Scientist: The target is a DUF6291 domain-containing protein from Alistipes: MNKRNSFVFYRSFRVAMEGLLPSEYQMFMNAIVVYGLDRTLPDLPPELSRIFYDYCYPQLEADWVKWERRQSRKGGTR

The starting design is a 69-residue minibinder: SWLLFYEDDDGNVGLIELNGQPPAMIPLEEAEDVEAVEDVEEEEIGNVDYVVSRDSPAFKRALARYLAQ

This is the structural model for those sequences.
Amino acid sequence: MNKRNSFVFYRSFRVAMEGLLPSEYQMFMNAIVVYGLDRTLPDLPPELSRIFYDYCYPQLEADWVKWERRQSRKGGTR
Amino acid sequence: SWLLFYEDDDGNVGLIELNGQPPAMIPLEEAEDVEAVEDVEEEEIGNVDYVVSRDSPAFKRALARYLAQ
């Protein structure tokens, strides 16, 4: 169960959004936030999904892995 | 720079226009005690726009509404 209270929004995420139509901003931003907080893969149209997996997912997932390691260390150490 | 990322007029999380909602995005320099900051490598600091946090009341309401759909 991966739920965290915060995540980092990097500039590359905003740069990816600049290539989108204004009508797509809300859906894409929601996908970033839902994955960043709940680690739930978004349900995006194919074009947006490709952009998300190219520009946002690698960093979001790397940060999730870092968070998981911290949780194990804090909760399991001693 | 922060006005584009939180919440629209309908309360949807994601694209934020300030229409009576407080921002949930926190500038990095104000987020020192937020756990997510620990994710950031030293070389990435200049590339951080914001820390997004559930602790904002407006953000909590918008996220709950979105997930309940």
């Amino acid at each position: 169960m991966n739920k965290r209270n915060s995540f980092v929004f990097y500039r590359s995420f905003r740069v990816a959004m600049e290539g989108l139509l204004p009508s797509e901003y809300q859906m894409f931003m929601n996908a970033i936030v839902v994955y960043g907080l709940d680690r739930t893969l978004p349900d995006l149209p194919p074009e947006l999904s490709r952009i998300f997996y190219d520009y946002c997912y690698p960093q979001l997932e790397a940060d999730w892995v870092k968070w998981e390691r911290r949780q194990s260390r804090k909760g399991g150490t001693r | 720079s922060w006005l584009l990322f939180y919440e629209d007029d309908d309360g949807n999380v994601g694209l934020i226009e300030l229409n009576g909602q407080p921002p949930a995005m926190i500038p990095l320099e104000e987020a020192e005690d937020v756990e997510a900051v620990e994710d950031v490598e030293e070389e990435e600091i200049g590339n951080v726009d914001y820390v997004v946090s559930r602790d904002s009341p407006a953000f909590k309401r918008a996220l709950a509404r979105y997930l309940a759909q």

Where do they meet?

Colleague: Binder residues 49 to 54 pair with the target strand spanning S6 to Y10. Nearby, acidic binder residues face the target's R4, K66 and R70, and binder F5 and M25 rest against target M29. Every structure and outcome here is computed rather than measured.

Scientist: What happens with D to H at position 39 and Y to M at position 66 of the binder?

Colleague: Computed binding drops sharply, with no reliable pose. Binder D39 forms salt bridges with target R4 and R70, while Y66 has no stable contact. Losing the negative charge is the likelier cause, though the pair leaves that unproven.

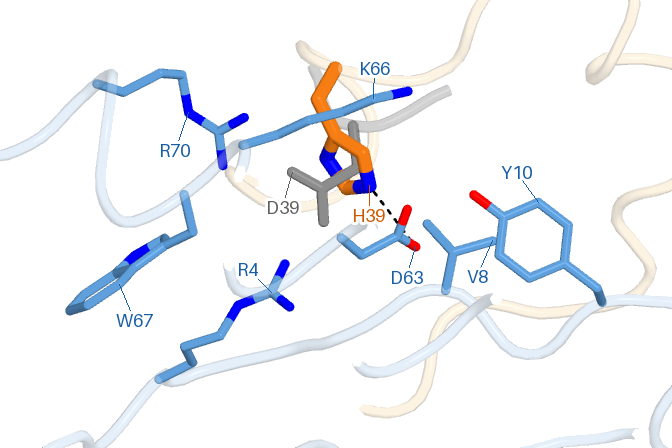
D to H at position 39 near target R4, K66 and R70, with the old side chain gray, the new one orange and target residues blue. In every panel, a dashed line is a polar contact in that particular model; the description keeps to bonds found in a majority of the models.

Scientist: And L to I at position 15?

Colleague: It ranks about level with the parent, our best design so far. This strand leucine only grazes target M29, so little seems lost when isoleucine makes no lasting contact.

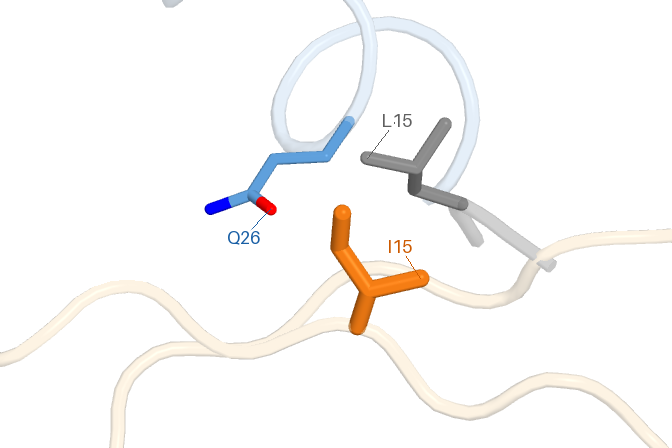
L to I at position 15 near target Q26, with the old binder overlaid on the new pose.

Scientist: What about V to L at position 13?

Colleague: The predicted effect is neutral. Neither loop residue holds onto the target. Binder E44 gains a salt bridge with target K66, but the parent stays.

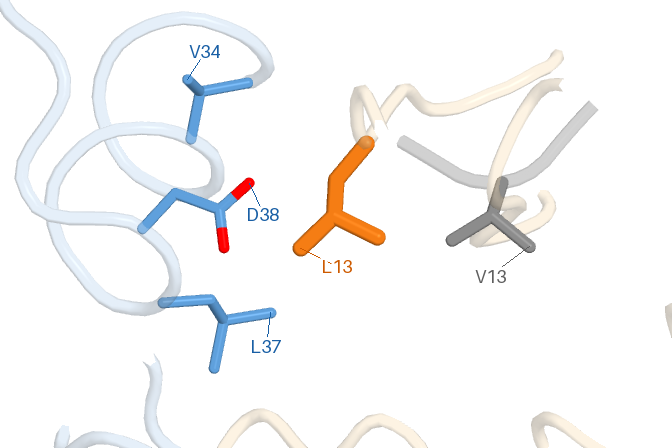
V to L at position 13 near target V34, L37 and D38, with the old binder overlaid on the new pose.

Scientist: Y to F at position 50, with V to N at position 52?

Colleague: That is a large predicted loss, leaving no dependable pose. In the parent, binder Y50 and V52 form backbone hydrogen bonds with target F9 and F7, and V52 also packs against F7. Asparagine is polar and less suited to strands, so it may disturb the pairing, but the missing tyrosine hydroxyl could matter too.

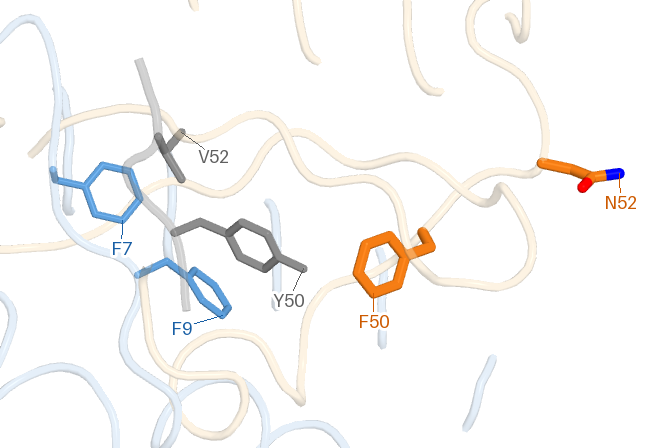
Y to F at position 50 and V to N at position 52 beside target F7 and F9, with the variant overlaid on the parent's pose.

Scientist: How about W to E at position 2 and L to F at position 3?

Colleague: This variant ranks better and becomes the parent. Neither loop position touches the target consistently before or after, so contacts don't explain the gain, and neither substitution can be credited alone.

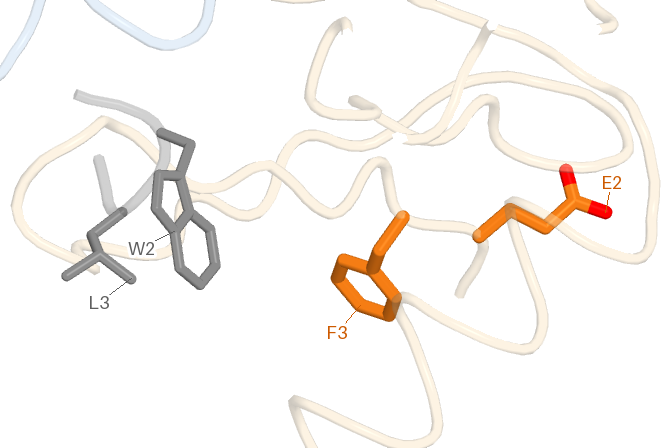
W to E at position 2 and L to F at position 3, with the old binder overlaid on the new pose and no target residue close enough to draw.

Scientist: E to D at position 41, plus V to H at position 48?

Colleague: Together they are predicted to weaken binding greatly, and the pose becomes uncertain. The parent's E41 forms a salt bridge with target K66, and its V48 sits against target V8 and Y10. Aspartate may be too short, histidine too polar, or both.

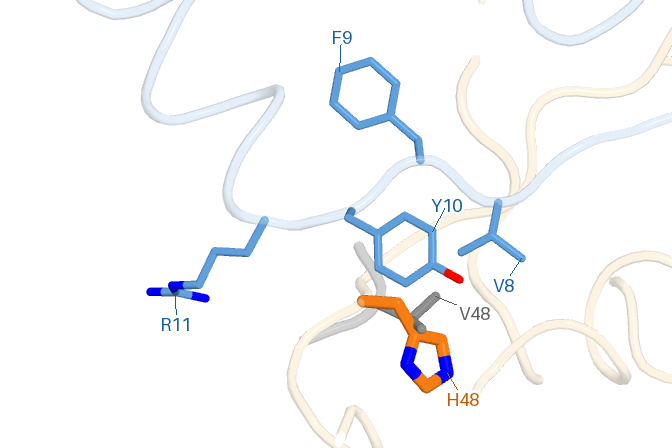
V to H at position 48 beside target V8, F9, Y10 and R11.

Scientist: What does P to Y at position 23 do?

Colleague: Computed binding goes up, and the tyrosine is carried forward. Proline in this strand only brushes target V33 and L37, whereas tyrosine packs against both, plausibly covering a hydrophobic patch. Other contacts shift too: binder N19 gains a hydrogen bond to target N30, while binder M25 leaves target F9.

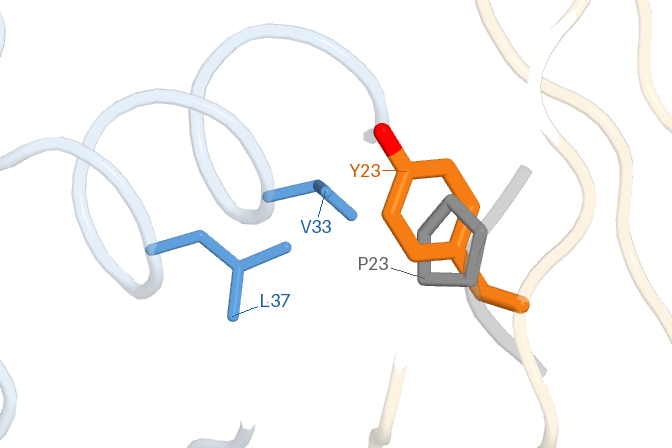
P to Y at position 23 beside target V33 and L37.

Scientist: And G to E at position 46?

Colleague: The ranking hardly moves, so glycine stays. This helical position gains a backbone hydrogen bond to target R11, but binder E35 loses its salt bridges with target R4 and R70. The changes may cancel.

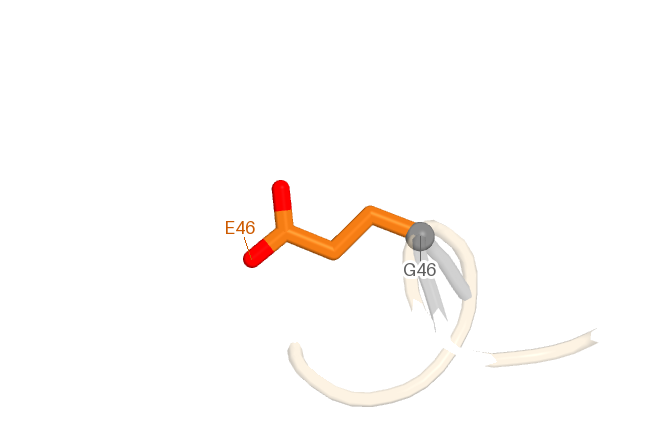
G to E at position 46, with no target residue close enough to draw.

Scientist: N to V at position 47?

Colleague: Computed binding holds steady, and the parent is unchanged. Valine keeps the backbone hydrogen bond with target R11 and adds packing against it. A bond between backbones can survive a new side chain, which may explain the tolerance.

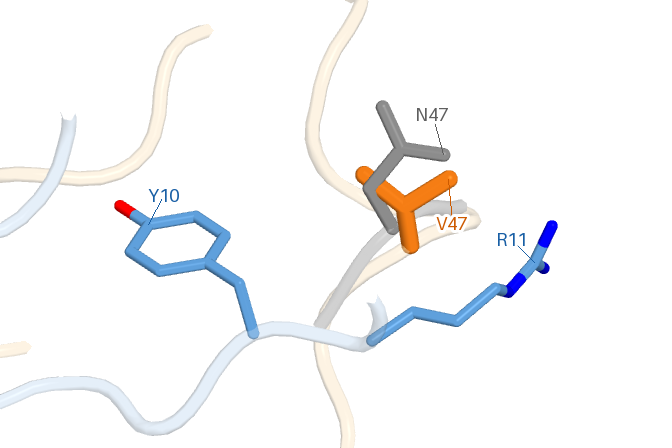
N to V at position 47 beside target Y10 and R11.

Scientist: Suppose we go back from F to L at position 3?

Colleague: There is no clear predicted change, so F3 remains. In the current parent it lies against target M29. Leucine loses that contact, while binder S1 gains a backbone hydrogen bond to target Q26. The ring seems dispensable here.

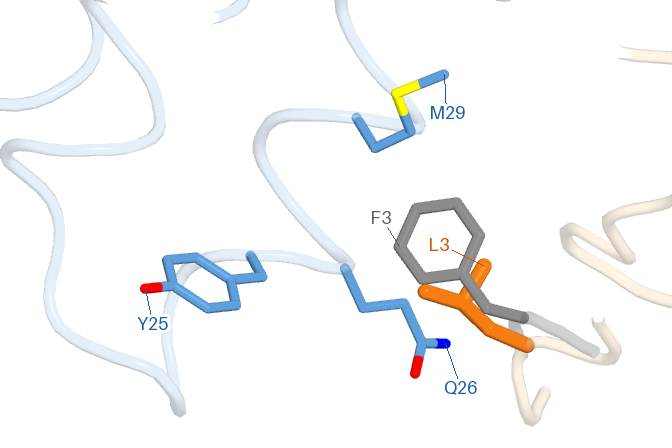
F to L at position 3 near target Y25, Q26 and M29.

Scientist: Y to R at position 23, together with D to R at position 39?

Colleague: The predicted effect is strongly negative, with no trustworthy pose. One arginine replaces the ring covering target V33 and L37, and the other replaces the acid between target R4 and R70, inviting repulsion. Either could be responsible, although both variants lacking binder D39 fare badly.

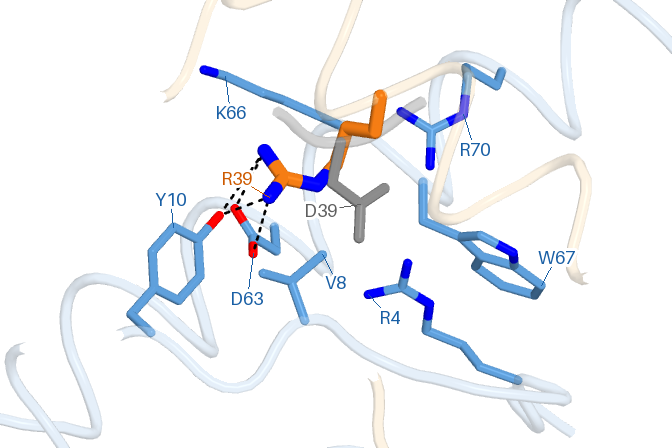
D to R at position 39 near target R4, K66 and R70.

Scientist: What about S to Y at position 53?

Colleague: It ranks worse. Serine, in the pairing strand, skims target N5 and S6. Tyrosine packs against S6, but binder A36 loses its backbone hydrogen bond to that residue, and binder E35 its salt bridge with target R4. The ring may crowd the neighboring helix out of position.

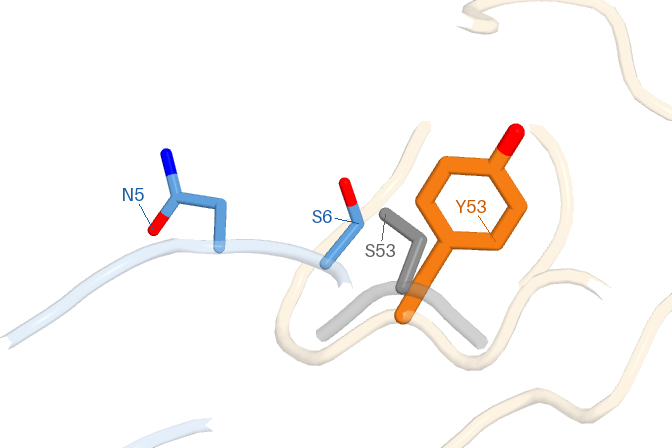
S to Y at position 53 beside target N5 and S6.

Scientist: I to L at position 16?

Colleague: The prediction is essentially unchanged, and isoleucine stays. Both pack against target M29 from the binder's second strand, so either hydrophobic shape seems adequate.

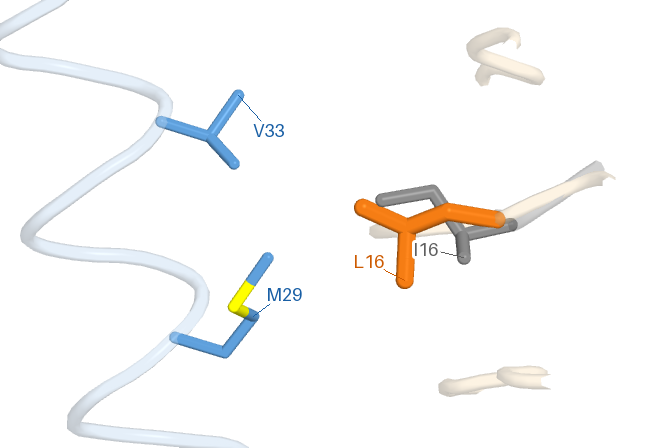
I to L at position 16 near target M29 and V33.

Scientist: How does V to W at position 48 fare?

Colleague: Computed binding goes down. Tryptophan still meets target V8 and Y10, but binder D49 stops packing against target F9, and binder A36 and E38 lose backbone hydrogen bonds to target S6 and R70. Its bulk may shift the surrounding interface.

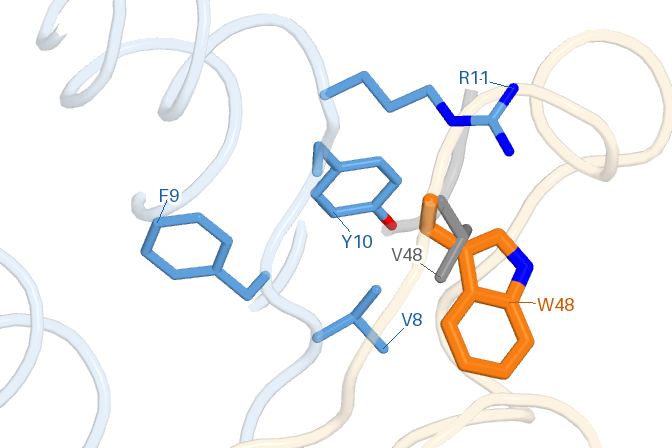
V to W at position 48 beside target V8, F9, Y10 and R11.

Scientist: And V to T at position 48?

Colleague: That is also a predicted loss. Threonine keeps the contact with target V8 but not Y10, and binder D49 again leaves target F9. Since threonine is about valine's size, the position seems to need nonpolar character as well as a close fit.

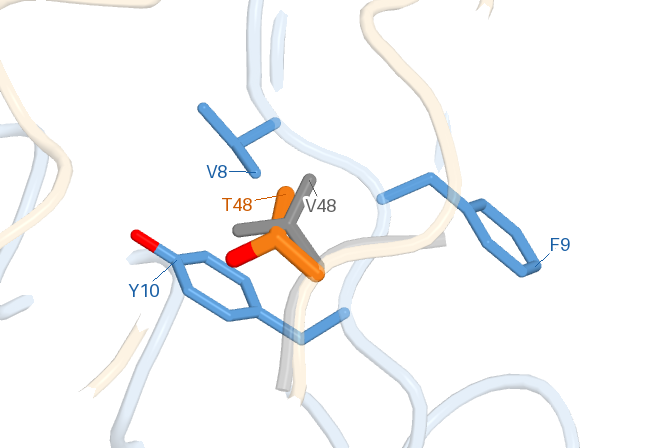
V to T at position 48 beside target V8, F9 and Y10.

Scientist: What of S to T at position 53?

Colleague: It is predicted to strengthen binding and is kept. Where serine makes only glancing contact, threonine hydrogen-bonds to the backbone of target N5. Its branched shape suits strands and may orient the hydroxyl without tyrosine's bulk. Binder M25 also returns to target F9, though it does so in the worse-ranked tyrosine variant too.

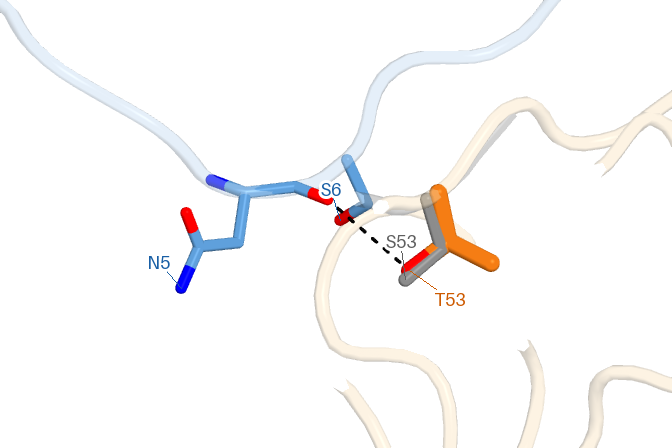
S to T at position 53 beside target N5 and S6.

Scientist: Which design is best overall?

Colleague: The one carrying E2, F3, Y23 and T53, which ranks far above the start and has a confidently predicted interface: SEFLFYEDDDGNVGLIELNGQPYAMIPLEEAEDVEAVEDVEEEEIGNVDYVVTRDSPAFKRALARYLAQ

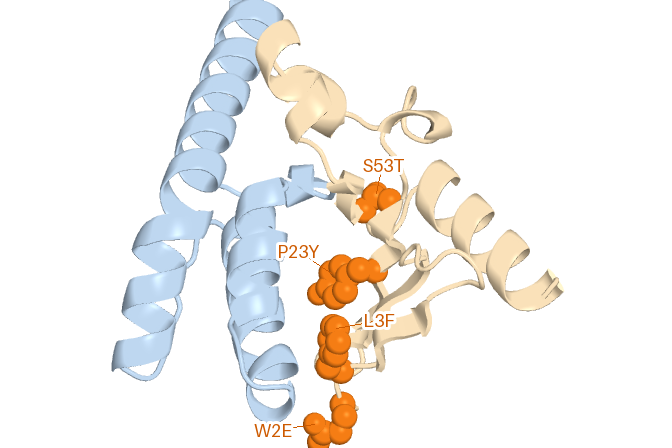
The final complex, with the target pale blue, the binder pale orange and side chains that differ from the start as orange spheres.

Scientist: So what does this target want from a binder?

Colleague: The predictions favor a strand paired with target F7 and F9, with binder Y50 and V52 along it and a compact, branched hydroxyl side chain at 53. They favor valine at 48 against target V8 and Y10, and tyrosine at 23 over target V33 and L37. Binder acids at 35, 38, 39 and 41 complement target R4, K66 and R70, while binder D49 and R54 pair with target R14 and D38, though none of these charges is tested alone.

The predictions argue against bulky rings at 48 or 53 and a polar side chain at 48. On the weaker evidence of paired substitutions, they also discourage removing the acid at 39 or making 52 polar.